The binder, a three-helix miniprotein of 67 residues, covered a long, mostly helical face of a DUF5082 domain-containing protein from Enterococcus. Aromatic and aliphatic side chains ran along this surface, bordered by polar and charged ones. All structures and outcomes described here were computed predictions, untested by experiment.

Target sequence: MTPEEKRRSYQMIEDNYYQEKRRINQQQQHVSAEIQRFRQQTNQLVDKVAYFTRNDTWDKRMFHHQIATSLDEVKRTENRFVSILEETEQAMRKNYRKEIEKLEEMARMDL

Starting binder: SVAEAYARILDLLDALLAELEAAEEEGDDDAGEAVSEVRAIKREFSLNQYELLGERLEEAERRERAQ

Predicted starting complex, target first:
């Protein structure tokens, strides 16, 4: 393996790793922003409903309980997705280290 | 799931509207005003963006698991 071939291989491995890391970071930021927007809009809905129905008798406790259930469900979904992305990033870091070690072994053997 | 949370909120608004509409038929003018405002709230909330979020999360989960 020539010095130029070694340099190009390192660059390719590094470019692939950081490109995928960027994808994971962007996906995590997008999901968190969308879920926070859902939560904010749901809280605004609750406030508006409470205001416009303030003169009516209806079961407010059941309404608020079901809203809280929905927000909890969304939070659990967010936590699960974030955990999957963290595991994916760890697996990619391991693969990157393996690719570098394999390249260094090949460079040592054939020179 | 996010899709289930979204659907639950829409069902709550429909149940509330049914109660308010019944009160409006009984001659409660305050209930009639509330019906109009809650319908507007439901219309604004029922845009597809939250349903789409649920689908994107499920697709992303399947994609990560297939790797």
């Amino acid at each position: 393996m020539t010095p130029e071939e070694k340099r190009r291989s390192y660059q390719m491995i590094e470019d692939n790793y950081y490109q995928e890391k960027r994808r994971i970071n962007q996906q995590q930021q997008h999901v968190s922003a969308e879920i926070q927007r859902f939560r904010q809009q749901t809280n605004q809905l609750v406030d508006k409903v409470a205001y416009f129905t303030r003169n009516d008798t209806w079961d407010k406790r059941m309404f608020h309980h079901q809203i809280a259930t929905s927000l909890d469900e969304v939070k659990r979904t967010e936590n699960r997705f974030v955990s999957i992305l963290e595991e994916t990033e760890q697996a990619m870091r391991k693969n990157y280290r393996k690719e570098i070690e394999k390249l260094e072994e090949m460079a040592r053997m054939d020179l | 799931s996010v899709a289930e949370a979204y659907a639950r909120i829409l069902d709550l608004l429909d149940a509330l509207l049914a109660e308010l509409e019944a009160a409006e038929e009984e001659g409660d003018d305050d209930a009639g005003e509330a019906v109009s405002e809650v319908r507007a709230i439901k219309r604004e909330f029922s845009l597809n963006q939250y349903e789409l979020l649920g689908e994107r999360l499920e697709e992303a989960e399947r994609r990560e698991r297939a790797q």

Substitutions refer to the binder. Each trial was compared with the working design, the best found up to that point.

## Trial 1

Making R8E, L57F and E61R sharply lowered predicted binding. No reliable pose emerged. Binder R8 and E61 had formed salt bridges with target E73 and R80, respectively, so the charge reversals may have turned attraction into repulsion. L57F also enlarged a side chain resting on target V31.

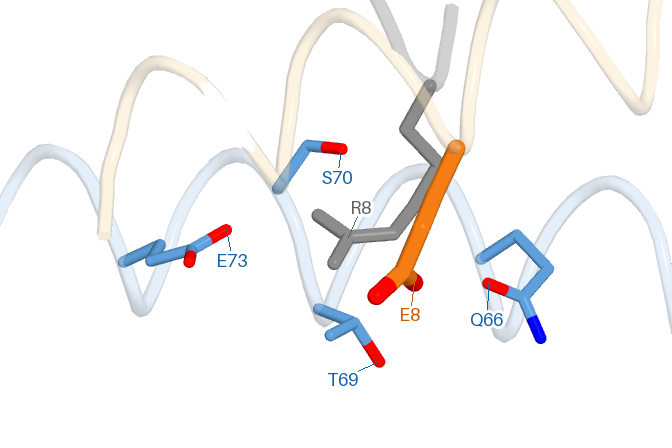
R8E, overlaid on the earlier pose near target S70 and E73, with the old side chain gray, the new one orange and target residues blue. Here and below, any dashes link polar atoms that lie close in one sampled model; some don't hold up in repeat predictions, and the text doesn't count them.

## Trial 2

The E37F, E61M, E64N mutant showed greatly diminished modelled binding, and its placement was uncertain. The original glutamates had met target F52, R80 and R23, respectively. Losing acidic partners for the arginines may have mattered, although no substitution was isolated.

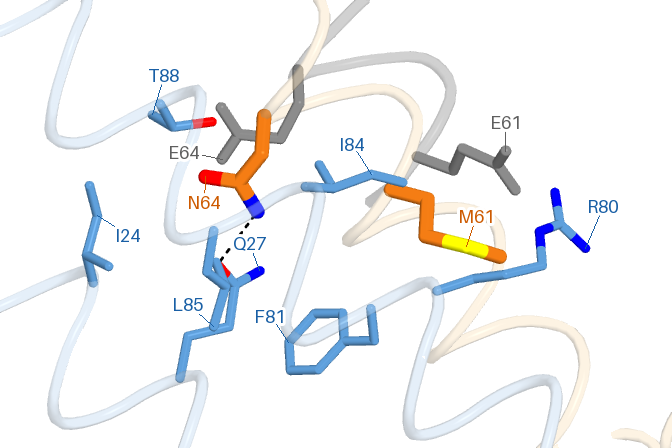
E64N and E61M near target R80, I84 and T88.

## Trial 3

With A5G, Y50I and R56Q, expected affinity fell steeply, and no dependable complex formed. A5 had rested on target F38 and S70, while R56 had paired with target E34. Glycine offers less packing surface and destabilizes helices, and glutamine lacks arginine's charge; either could have contributed.

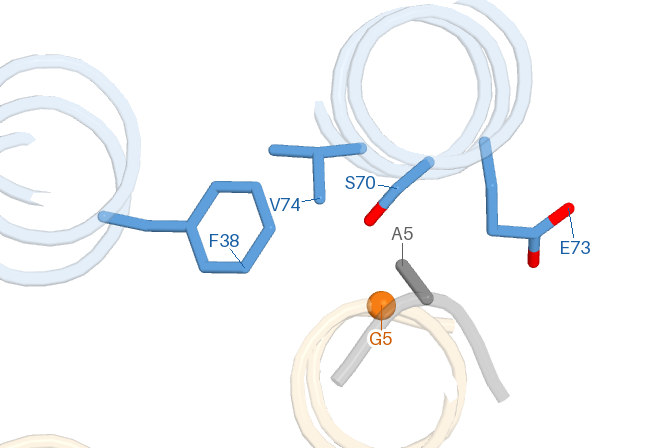
A5G beside target F38 and S70.

## Trial 4

When introduced together, R8K, A31N, A34V and R56H severely impaired predicted binding. The new contacts could not be assigned. Both arginines had combined a salt bridge with hydrogen bonding, which their shorter replacements might not reproduce. The alanines had only grazed the region around target D56.

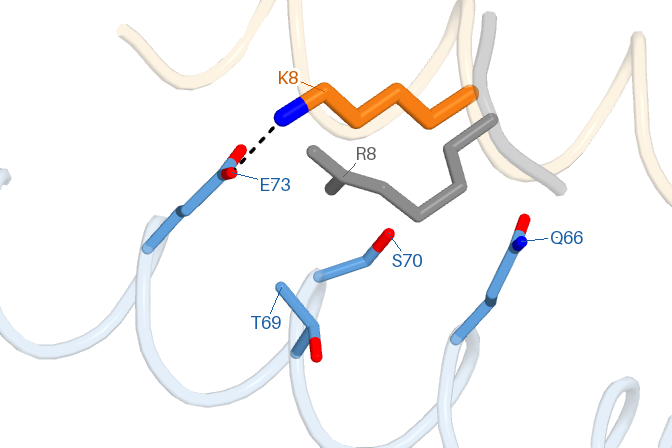
R8K near target Q66, S70 and E73.

## Trial 5

Making E4K, R8F and E64Q sent computed binding far down and left the pose unresolved. E4K might have relieved repulsion from target E73, but the other substitutions removed the charges that had paired with target E73 and R23.

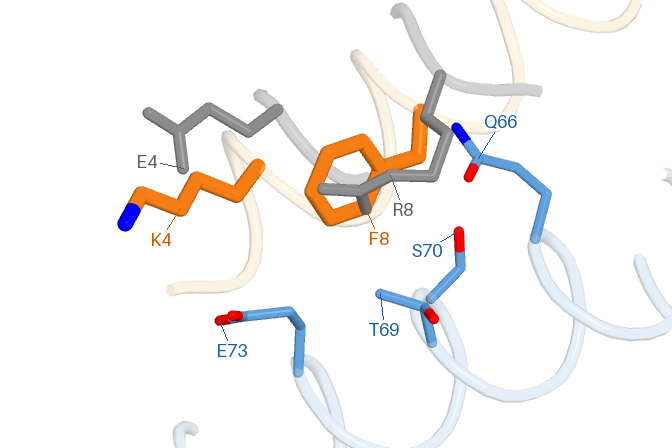
R8F and E4K near target Q66 and E73.

## Trial 6

The A3L, A34S mutant showed greatly enhanced predicted binding and became the working design. Where the helix 2 alanine had scarcely reached the target, serine's small hydroxyl hydrogen-bonded to target D56 and the backbone of F52. This offered a plausible explanation, but A3L could not be discounted: although position 3 made no steady contact, neighbouring V2 moved from target T77 to F38.

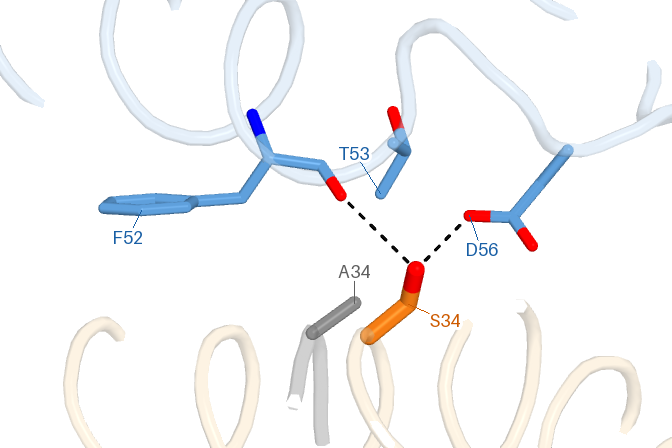
A34S beside target F52, T53 and D56.

## Trial 7

With A5G, Y50F and R56Q, expected affinity dropped markedly, and the binder could not be placed reliably. The substitutions put at risk A5's packing on target F38, Y50's on target Q41 and R56's salt bridge to target E34. The overlap with trial 3 cast suspicion on A5G and R56Q without separating them.

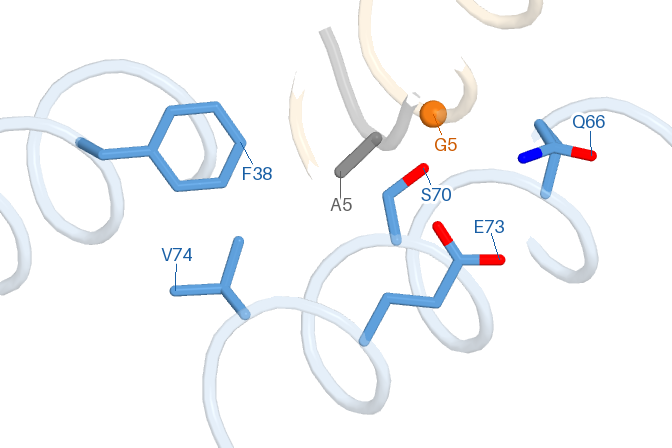
A5G near target F38, S70 and V74.

## Trial 8

Introducing I9Y, N48H and Y50H had little effect on modelled binding, and they were not retained. In helix 1, tyrosine kept isoleucine's packing on target F38, T42, L45 and I67 and added a hydrogen bond to T42, suggesting room for a larger residue. In the binder's loop, H48 engaged target Q41 as position 50 released it.

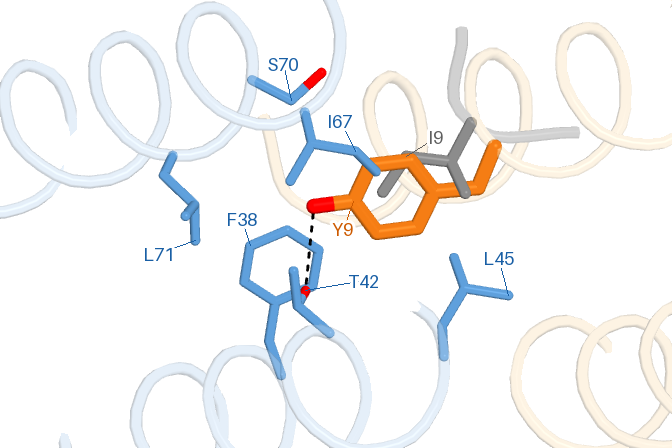
I9Y among target F38, T42, L45 and I67.

## Trial 9

Making L53K and E64F lowered predicted binding drastically, leaving no trustworthy pose. In helix 3, L53 had packed against target E34, and E64 had paired with target R23. Any attraction between the new lysine and target E34 apparently failed to offset the disruption.

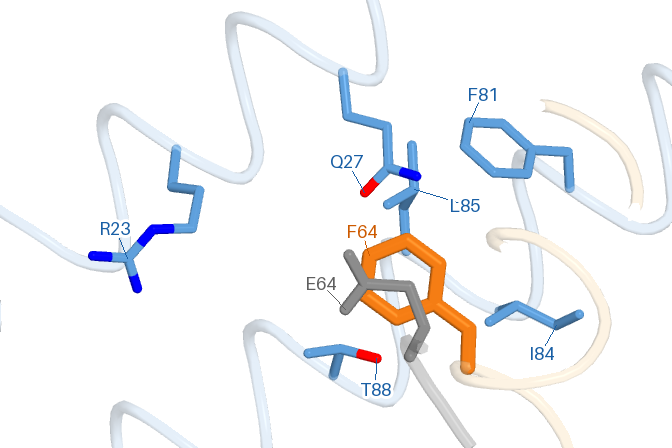
E64F near target R23, I84 and L85.

## Trial 10

The E37K, E44D, E61V mutant roughly preserved computed binding and was not adopted. Lysine lay against target F52 as glutamate had, presumably through its aliphatic stem. Salt bridges to target K48 and R80 disappeared, while L57 gained packing on target T77 and F81. Those bridges therefore seemed dispensable or replaceable.

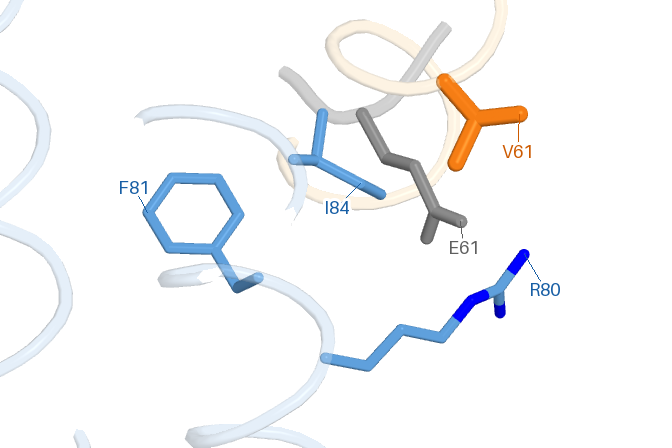
E61V beside target R80, F81 and I84.

## Trial 11

With A5G, S34A, Y50F and R56Q, expected affinity decreased greatly, and the binding arrangement was indeterminate. S34A removed the hydroxyl that had reached target F52 and D56, but the other substitutions had already done comparable harm in trial 7.

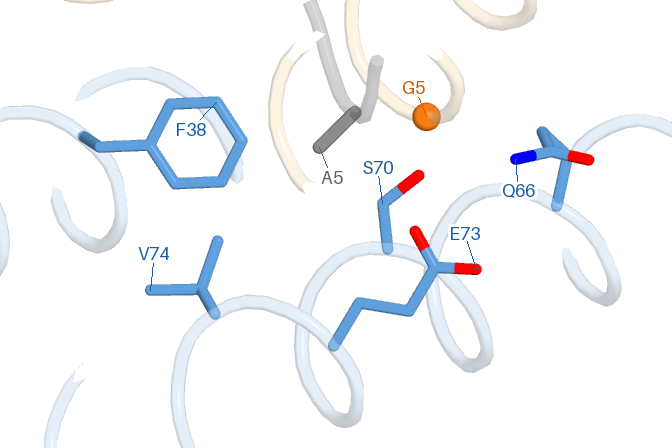
A5G near target F38, Q66 and S70.

## Trial 12

When introduced together, E4N, L16F, L20F and R65E strongly impaired predicted binding. L16 and L20 had lain against the target's loop at W58 and D56, and R65 against target I84. The phenylalanines may have crowded that loop, although no credible pose was available to show this.

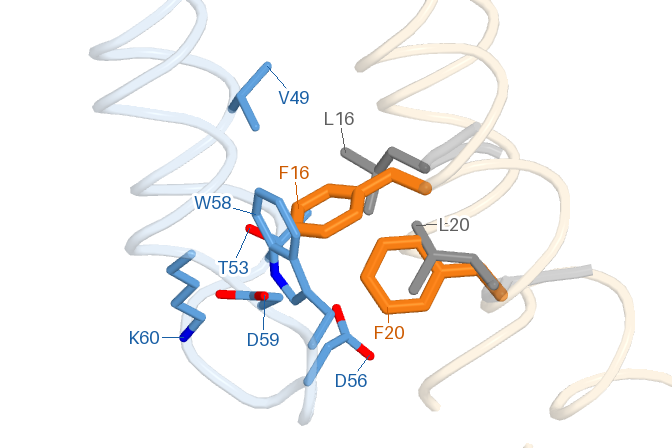
L16F and L20F, overlaid on the earlier pose near target D56 and W58.

## Trial 13

Making D30E, V35A, L52E and L57I raised predicted binding, and all were carried forward. The longer E30 hydrogen-bonded to target N55, which aspartate had only brushed. In helix 3, I57 kept leucine's contact with target V31 and extended the hydrophobic packing to target I35. Positions 35 and 52 had no lasting target contact, and the gain could not be apportioned.

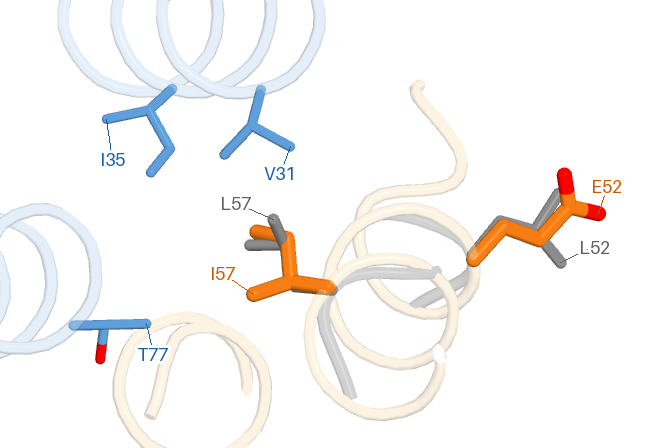
L57I and L52E with target V31, I35 and T77.

## Trial 14

The A5V, E37R mutant showed much diminished modelled binding. Arginine kept the contact with target F52, and valine reached further, to target E73 and V74. However, binder I9 lost its packing on target F38, T42 and S70, suggesting that extra bulk at position 5 wedged helix 1 away from the surface.

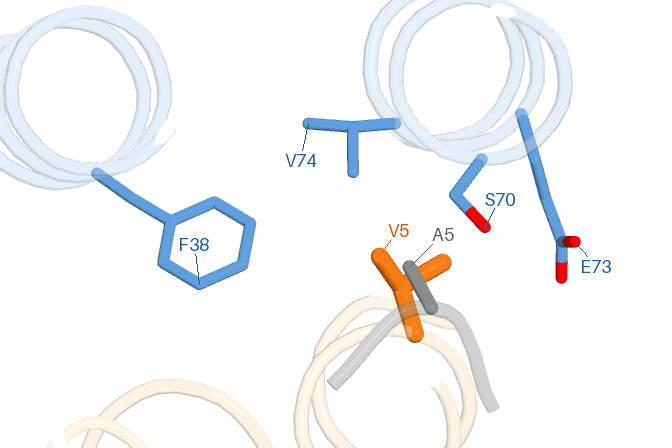
A5V among target F38, S70, E73 and V74.

## Trial 15

With E30D, S34A, A35V and F45Y, expected affinity stayed about level, and the working design was kept. Hydrogen bonds from positions 30 and 34 were lost. Meanwhile, Y45 gave up phenylalanine's contact with target F38 but hydrogen-bonded to target T42, and A31 gained a backbone hydrogen bond with target D56. These changes may have balanced; S34 was evidently not essential here.

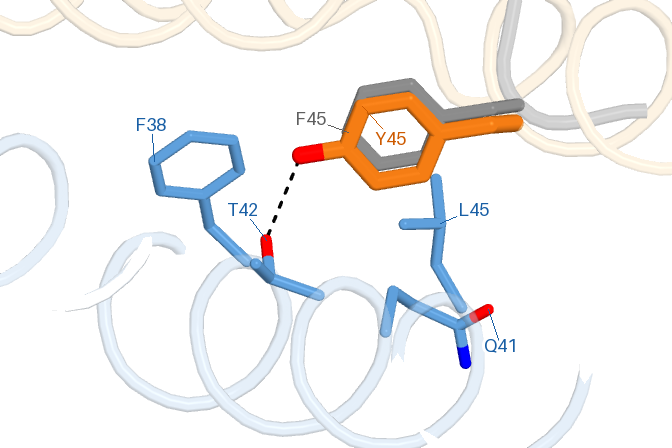
F45Y beside target F38, Q41, T42 and L45.

## Trial 16

Introducing I9A and E64L substantially impaired computed binding, and the pose shifted. Alanine no longer reached target F38, T42 or S70. Leucine packed broadly around target F81 and I84 but forfeited glutamate's polar bonds to target R23 and T88. Added packing at the end of helix 3 apparently could not make up for these losses.

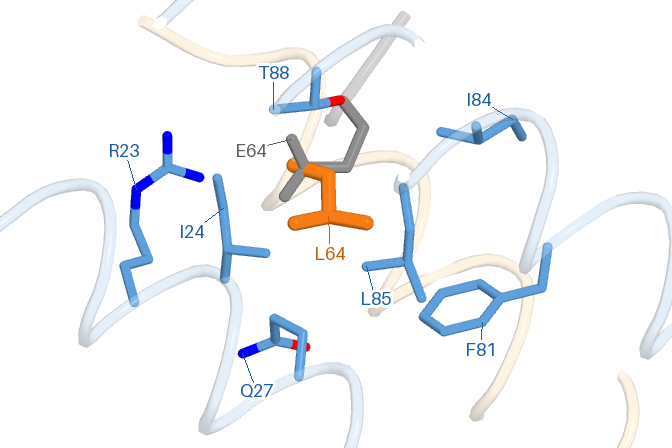
E64L near target R23, F81, I84 and T88.

## Trial 17

Making Y6K, Q49D and E55R increased predicted binding, giving a new working design. In the binder's loop, position 49, previously unengaged, gained a backbone hydrogen bond with target R37, and N48 bonded to target Q41. Aspartate may have suited the nearby arginine. K6 largely surrendered tyrosine's contact with target F38, and position 55 remained off the interface, so the contacts explained the gain only partly.

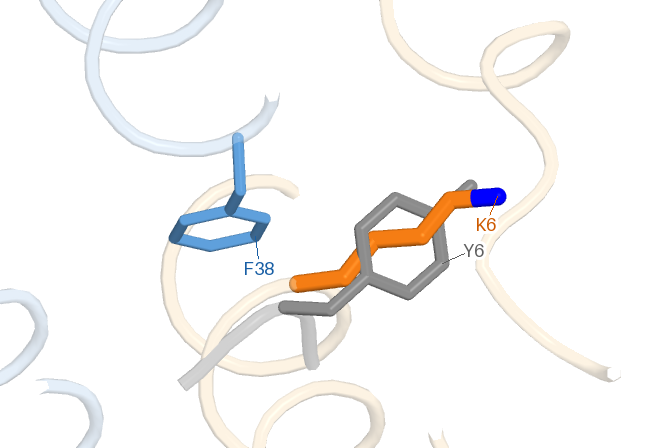
Y6K beside target F38.

## The resulting design

The best design came from trial 17 and was predicted to bind far better than the start, with a confidently modelled interface. It carried A3L, Y6K, D30E, A34S, V35A, Q49D, L52E, E55R and L57I.

Final binder: SVLEAKARILDLLDALLAELEAAEEEGDDEAGESASEVRAIKREFSLNDYEELGRRIEEAERRERAQ

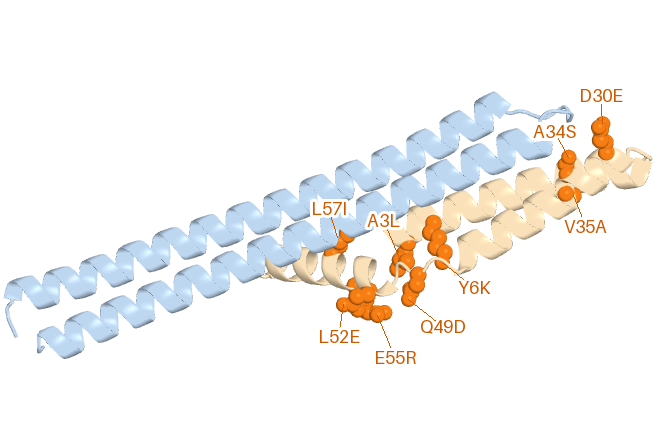
The final complex, with the target pale blue, the binder pale orange and side chains that differ from the start as orange spheres.

## What the predictions favored

The predictions favored a hydrophobic strip along helix 1: alanine at position 5 against target F38, a large side chain at 9 (isoleucine or tyrosine) between target F38 and I67, and leucines at 12, 13 and 16 toward target F63 and W58. Binder I41 and an aromatic residue at 45 covered target L45, while aliphatic residues at 53 and 57 covered target V31.

Around this core, the favored designs placed serine at 34 by target F52 and D56, glutamate at 30 by target N55, and polar loop residues at 48 and 49 by target Q41 and R37. The acidic residues at 37, 44 and 61 tolerated some change.

Every variant that replaced A5, R8, R56 or E64 was predicted to bind far worse, as were those with alanine at 9 or phenylalanines at 16 and 20. None of these substitutions was tested alone, and the salt bridges of R56 and E64 were absent from the final model, so the causes remained uncertain. On balance, the predictions favored keeping R8, R56 and E64, and avoiding glycine or valine at 5, a small residue at 9 and added bulk against the target's loop.